Interviewer: The target is a restriction endonuclease from Nocardia: MNTVPLSDATTQHIQLELLRRAGFNAFDGHRVAASLERHEDLWLAACMDRLGVTWRHDPERLPSGSLIKLRDLRGNHWNADTLFVLTDNRYQARTVARLAVEERWHPDDITVHTDEEAADALGMGHHTHGLVSLWWD

The starting nanobody is: EVKLVESGGGLVQPGGSLRLSCAASGFTISDYYMGWYRQTPGKQRDLVADILPDNMTIYGDSVKGRFTISRDNTKNTVYLQMNSLKPEDTAVYYCARSDLYPDEGDDYWGQGTQVTVSS

Folding the sequences together gives this model.
């Protein structure tokens, strides 16, 4: 694989590099990133995040748990726990979910979202893609 | 030659339970991805539950904790145990056989069984 200067890397390539730096406990970011790269025809986009507790609106409170990502940047670590994978349709999302099991990504929770859930979360109105969420404790 | 026959659907009150069965013939279910899907009028089929050859399971978010997929290889039959049923679970339920990389036309489907959750 050729070395690409950061200014020439795609946003998706940068997201995969962040995923590699998210390792903890049973999560192996190198394994998951390599698996996604071997199967790039199955998915449109992937990113890893830590959403924290966002269930209540309080403009005077910081998002609980989400800012662990910021705390750990100085150690060159992306402290995230949830992988989101966008696919062309629900069949491809199902396939990604199966690959996570087959290739031993070891997620603690896998969710294949319905078209309505995906459209709502992605802000897409009536047009939908497949969406799978994978979470590690 | 490949055949999937669903049974066990019916009318049930909210909070009730049903167990669906999918009797398979023409192939060995343990060699394939077997799953349950459901469809309401005007919508595409949604994944309900998936069971992999190694017995690992995947569930749709709206049914986690309430539904359980299982299989009995000696009877070549896949089951869906549905507990705590809600009106939103009303649909035609289909059993399917698929491979890891299915083209849409390569899946094998049963004829479906109606589940109606209504007071």
């Amino acid at each position: 694989m050729n070395t690409v200067p950061l200014s020439d890397a795609t946003t998706q390539h940068i997201q995969l590099e962040l995923l590699r730096r998210a390792g903890f406990n049973a999560f192996d970011g190198h394994r998951v990133a390599a698996s996604l790269e071997r199967h790039e025809d199955l998915w449109l986009a992937a990113c890893m995040d830590r959403l924290g507790v966002t269930w209540r609106h309080d403009p005077e409170r910081l998002p609980s748990g989400s800012l662990i990502k910021l705390r750990d940047l100085r150690g060159n670590h992306w402290n995230a726990d949830t992988l989101f994978v966008l696919t062309d349709n629900r069949y491809q999302a199902r396939t990604v979910a199966r690959l996570a099991v087959e290739e031993r990504w070891h997620p603690d929770d896998i969710t294949v979202h319905t078209d309505e859930e995906a459209a709502d979360a992605l802000g897409m109105g009536h047009h939908t893609h497949g969406l799978v969420s994978l979470w590690w404790d | 030659e490949v055949k999937l026959v669903e049974s066990g659907g019916g009318l049930v009150q909210p909070g009730g339970s049903l167990r669906l069965s999918c009797a398979a013939s023409g192939f060995t279910i343990s060699d394939y991805y077997m799953g349950w899907y459901r469809q309401t009028p005007g919508k595409q089929r949604d994944l309900v539950a998936d069971i992999l050859p190694d017995n690992m399971t995947i569930y749709g978010d709206s049914v986690k904790g309430r539904f359980t997929i299982s299989r009995d290889n000696t009877k070549n039959t896949v089951y869906l145990q549905m507990n705590s049923l809600k009106p939103e679970d009303t649909a035609v339920y289909y059993c399917a056989r698929s491979d890891l990389y299915p083209d849409e036309g390569d899946d094998y489907w049963g004829q479906g069984t109606q589940v109606t959750v209504s007071s």

Designer: All structures and outcomes here are computed predictions, plausible but unconfirmed by measurement.

Interviewer: The first step changes the binder's tyrosine 33 to glutamine, isoleucine 58 to tryptophan, serine 98 to glutamine and proline 102 to threonine. What happens?

Designer: The combination is predicted to be severely damaging. In the parent sequence, Tyr33, Ile58 and Ser98 all contact target Arg98, while Pro102 grazes target Thr95. The variant cannot be placed reliably, and no single mutation can take the blame.

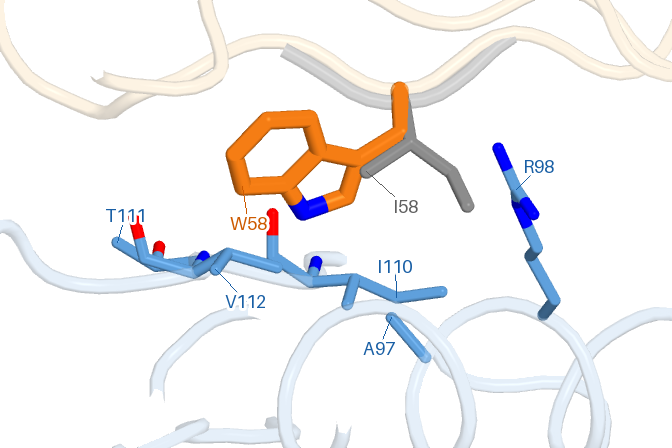
Isoleucine 58 to tryptophan, overlaid on the earlier pose, with the old side chain gray, the new one orange and target residues, including Ala97 and Arg98, blue. In every panel, a dashed line is a polar contact in that particular model; a bond that most other predictions lack is treated as absent in the text.

Interviewer: What about tyrosine 33 to serine alone?

Designer: That is also predicted to be very damaging. Tyrosine lies against target Arg98 and hydrogen-bonds to target Glu102. Serine is probably too short for either job, and no dependable pose emerges.

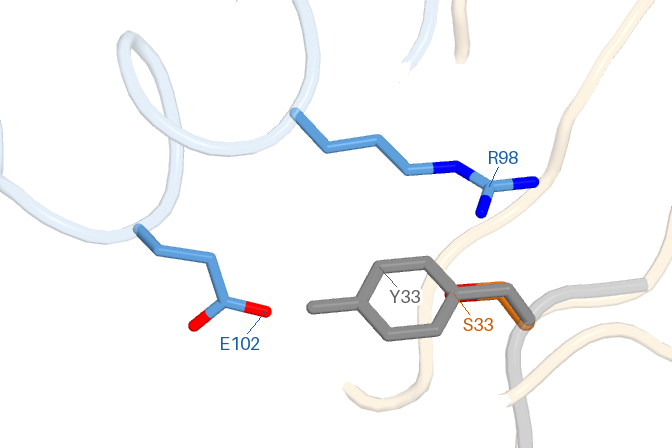
Tyrosine 33 to serine, overlaid on the earlier pose beside target Arg98 and Glu102.

Interviewer: And proline 102 to alanine?

Designer: This is predicted to be strongly advantageous, and it enters the parent sequence. Proline only brushes target Thr95; alanine lightly touches target Tyr91, Arg94 and Thr95. Such faint contacts explain little, but removing proline frees a backbone NH and may let the CDR3 loop settle better.

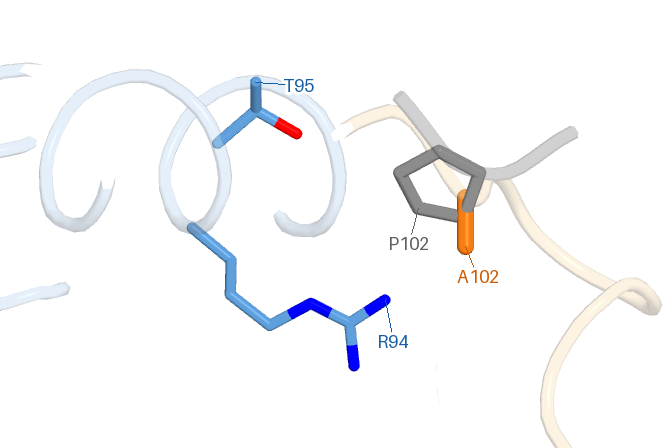
Proline 102 to alanine, near target Arg94 and Thr95.

Interviewer: How does serine 98 to tryptophan fare?

Designer: It is predicted to be highly damaging. Serine hydrogen-bonds to target Arg98, whereas the variant finds no convincing placement. The bulky indole may simply not fit.

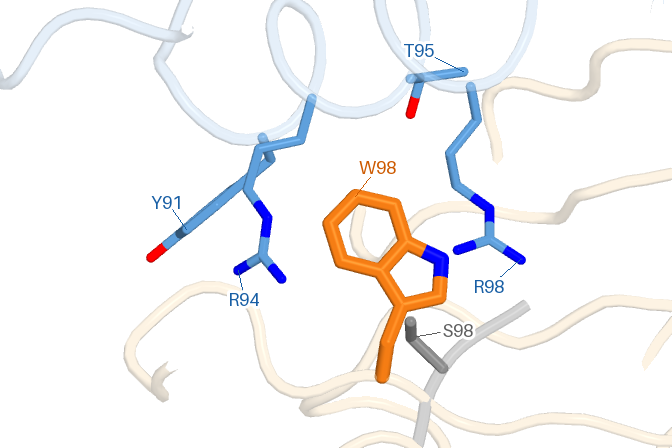
Serine 98 to tryptophan, among target Tyr91, Arg94, Thr95 and Arg98.

Interviewer: What does tyrosine 33 to tryptophan do?

Designer: The mutation is predicted to be severely damaging, leaving the pose uncertain. Tryptophan is larger and lacks the hydroxyl, so aromatic character alone seems insufficient to engage target Arg98 and Glu102.

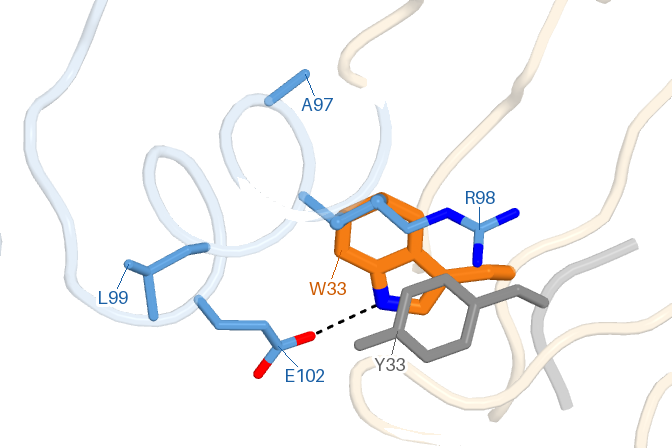
Tyrosine 33 to tryptophan, beside target Arg98 and Glu102.

Interviewer: And tyrosine 33 to leucine?

Designer: Again the change is predicted to be very damaging, with no trustworthy pose. Leucine offers neither a flat ring for target Arg98 nor a hydrogen-bond donor for target Glu102, and the site appears to favor both.

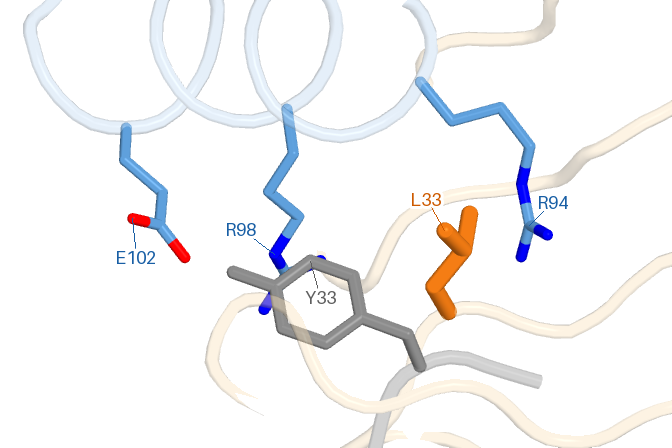
Tyrosine 33 to leucine, with target Arg94, Arg98 and Glu102.

Interviewer: What follows from leucine 52 to lysine?

Designer: This step is predicted to be strongly damaging. Lysine keeps leucine's packing against target Val101 and Glu102 and adds a salt bridge to the latter, but binder Leu100 loses contact with target Thr95. The cost of partly burying a charge may outweigh the new bridge.

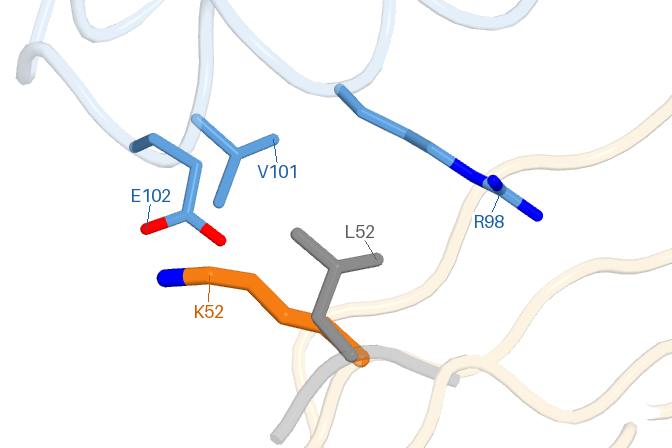
Leucine 52 to lysine, near target Arg98, Val101 and Glu102.

Interviewer: How about aspartate 107 to isoleucine?

Designer: It is predicted to be advantageous and joins Ala102 in the parent sequence. A salt bridge to target Arg94 gives way to packing against target Tyr91, which binder Tyr37 now also meets. Binder Tyr33 and Leu52 gain packing with target Glu102 and Arg98, respectively. A snugger fit plausibly repays the lost charge pair.

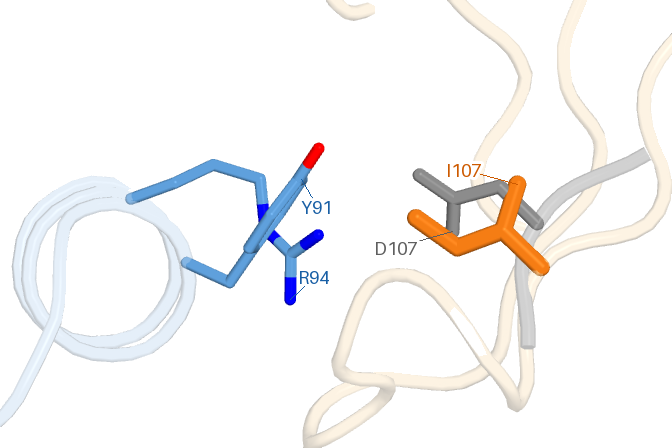
Aspartate 107 to isoleucine, beside target Tyr91 and Arg94.

Interviewer: And alanine 102 to valine?

Designer: Valine is predicted to be highly damaging. Alanine by now makes a backbone hydrogen bond with target Arg94, while the variant has no reliable pose. Given that alanine also outperforms proline, this position seems to suit a small, unbranched residue.

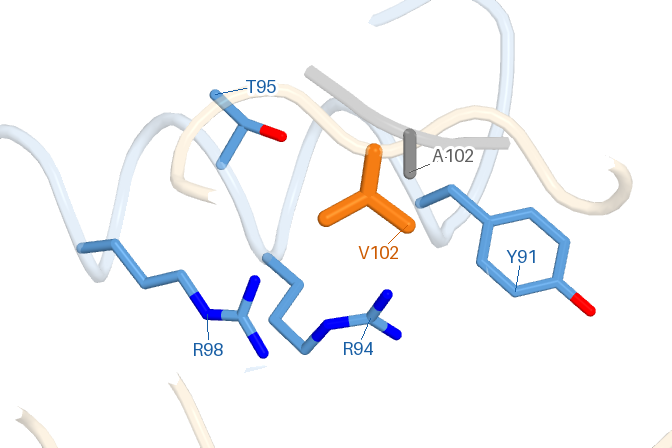
Alanine 102 to valine, among target Tyr91, Arg94, Thr95 and Arg98.

Interviewer: The next step combines proline 53 to leucine, serine 98 to methionine, aspartate 99 to isoleucine and glutamate 104 to glutamine. What is the result?

Designer: Together they are predicted to be very damaging. Position 53 still skims target Glu102, and Gln104 adds a hydrogen bond to target Tyr91. At target Arg98, Met98 replaces a hydrogen bond with packing, and binder positions 99 and 100 lose their backbone hydrogen bonds. Binder Lys43 also loses its salt bridge to target Glu116. Gains elsewhere, including a bond from binder Tyr37 to target Arg98, apparently cannot compensate, though no individual cause is isolated.

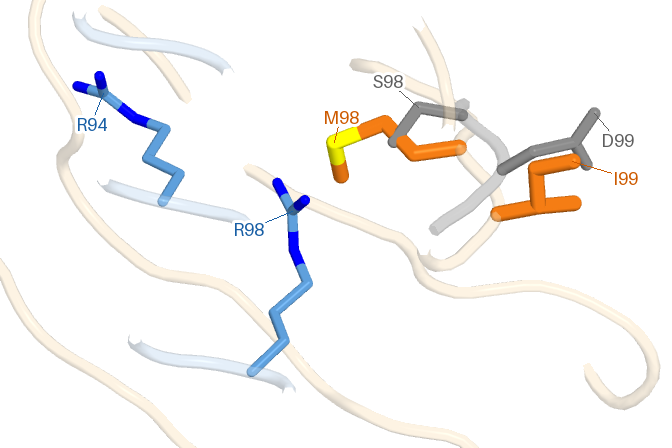
Serine 98 to methionine and aspartate 99 to isoleucine, near target Arg94 and Arg98.

Interviewer: What about isoleucine 29 to valine, leucine 52 to phenylalanine, aspartate 54 to serine and methionine 56 to serine?

Designer: This set is predicted to be advantageous, and all four carry forward. Positions 29 and 54 make no lasting target contact before or after. Phe52 covers target Arg98, Val101 and Glu102 as leucine does, while Ser56 gives up most of methionine's contact with Val101. Binder Asp103 gains a hydrogen bond to target Asn89, and binder Gln44 and Arg45 lose theirs to target Arg90. These mixed changes offer no clear explanation, so the credit stays with the group.

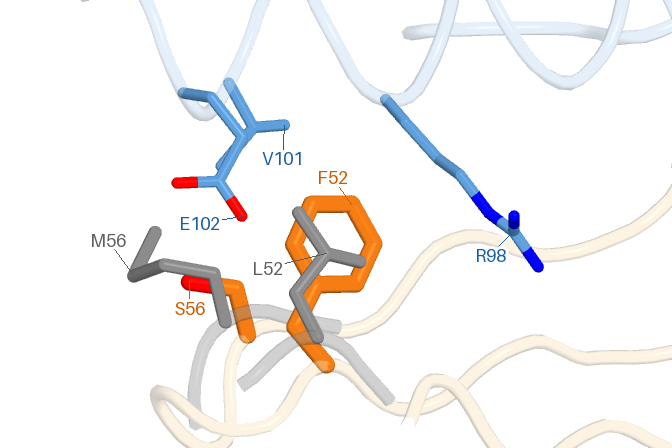
Leucine 52 to phenylalanine and methionine 56 to serine, with target Arg98, Val101 and Glu102.

Interviewer: And tyrosine 33 to glutamate, aspartate 50 to glutamine, tyrosine 59 to leucine and tyrosine 101 to phenylalanine?

Designer: That group is predicted to be severely damaging, and its placement is unresolved. In the parent sequence, Tyr59 grazes target Ile110, and Tyr101 rests on target His39, Thr95 and Leu99. Removing both Tyr33's ring and Asp50's salt bridge from target Arg98 is a plausible cause, but the effects cannot be separated.

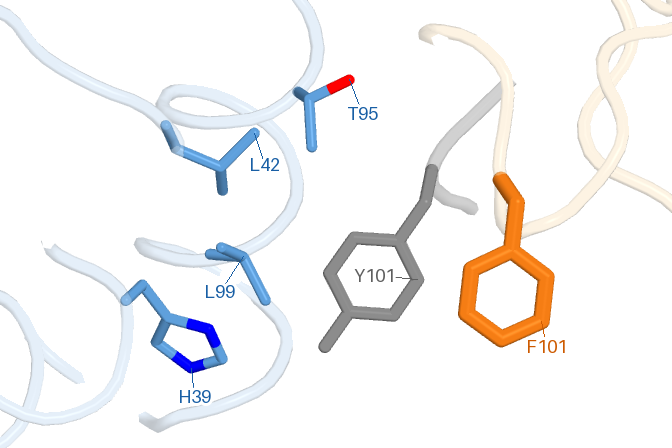
Tyrosine 101 to phenylalanine, overlaid on the earlier pose near target His39, Thr95 and Leu99.

Interviewer: What happens with leucine 100 to proline?

Designer: Proline is predicted to be strongly damaging and yields no credible pose. Leucine nestles against target Arg98 and Leu99 and makes a backbone hydrogen bond with Arg98. Proline probably distorts that backbone while shrinking the packing surface.

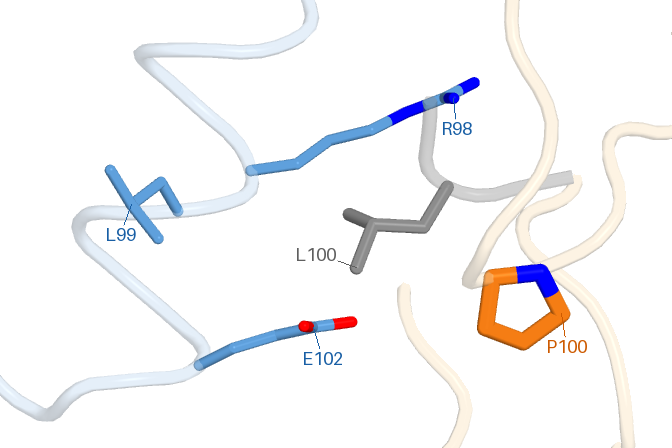
Leucine 100 to proline, beside target Arg98, Leu99 and Glu102.

Interviewer: And tyrosine 101 to arginine?

Designer: It is predicted to be tolerated, essentially neutral, so the parent sequence keeps tyrosine. Arginine retains packing with target Thr95 and trades that with target His39 and Leu99 for a hydrogen bond to His39 and a salt bridge to target Asp41. The exchange appears to balance out.

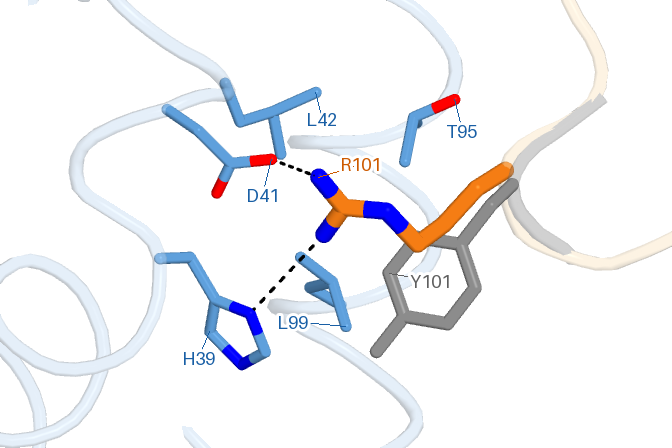
Tyrosine 101 to arginine, among target His39, Asp41, Thr95 and Leu99.

Interviewer: How does phenylalanine 52 to asparagine fare?

Designer: The mutation is predicted to be very damaging. Phenylalanine spans target Arg98, Val101 and Glu102, whereas the variant has no settled pose. Alongside the lysine result, this suggests that the patch prefers a hydrophobic partner.

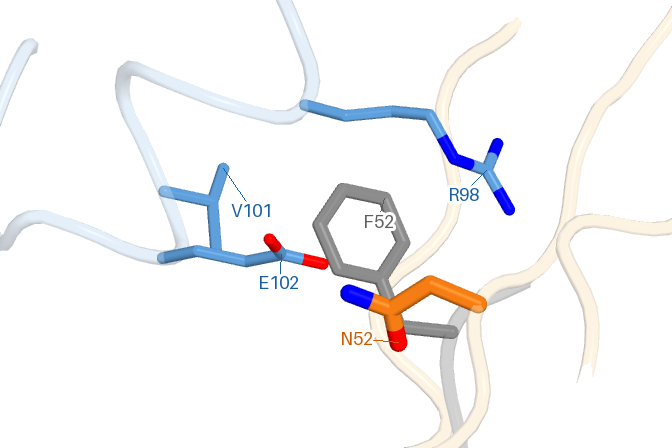
Phenylalanine 52 to asparagine, near target Arg98, Val101 and Glu102.

Interviewer: Which design is best overall?

Designer: The one carrying Val29, Phe52, Ser54, Ser56, Ala102 and Ile107, which is predicted to be far better than the start and has a confidently modelled interface. Its sequence is: EVKLVESGGGLVQPGGSLRLSCAASGFTVSDYYMGWYRQTPGKQRDLVADIFPSNSTIYGDSVKGRFTISRDNTKNTVYLQMNSLKPEDTAVYYCARSDLYADEGDIYWGQGTQVTVSS

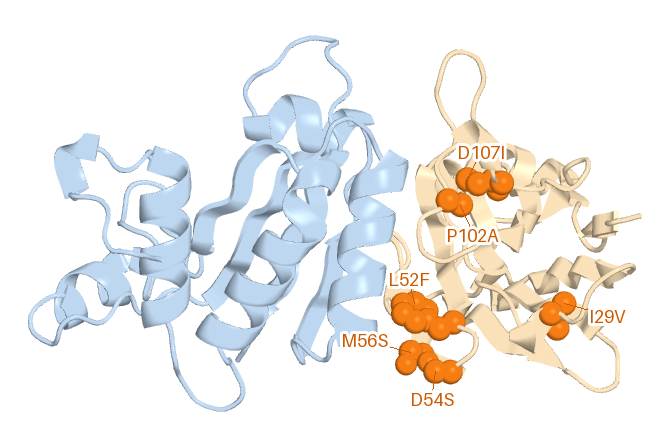
The final complex, with the target pale blue, the binder pale orange and side chains that differ from the start as orange spheres.

Interviewer: What does this target want from a binder?

Designer: The predictions favor surrounding target Arg98 with tyrosine at binder position 33, an acidic residue at 50, a small hydrogen-bonding residue at 98 and backbone bonds from 99 and 100. They also favor hydrophobic side chains at 52, 100 and 107, facing target Val101, Leu99 and Tyr91, respectively, and a small alanine at 102. Position 101 accepts tyrosine or arginine. In the binder's framework, Leu47 meets target Val112 and Lys64 pairs with target Asp109, though neither is varied here.

The predictions argue against replacing binder Tyr33, adding bulk at 98 or 102, placing proline at 100, or putting a polar or charged residue at 52, even one that gains a salt bridge.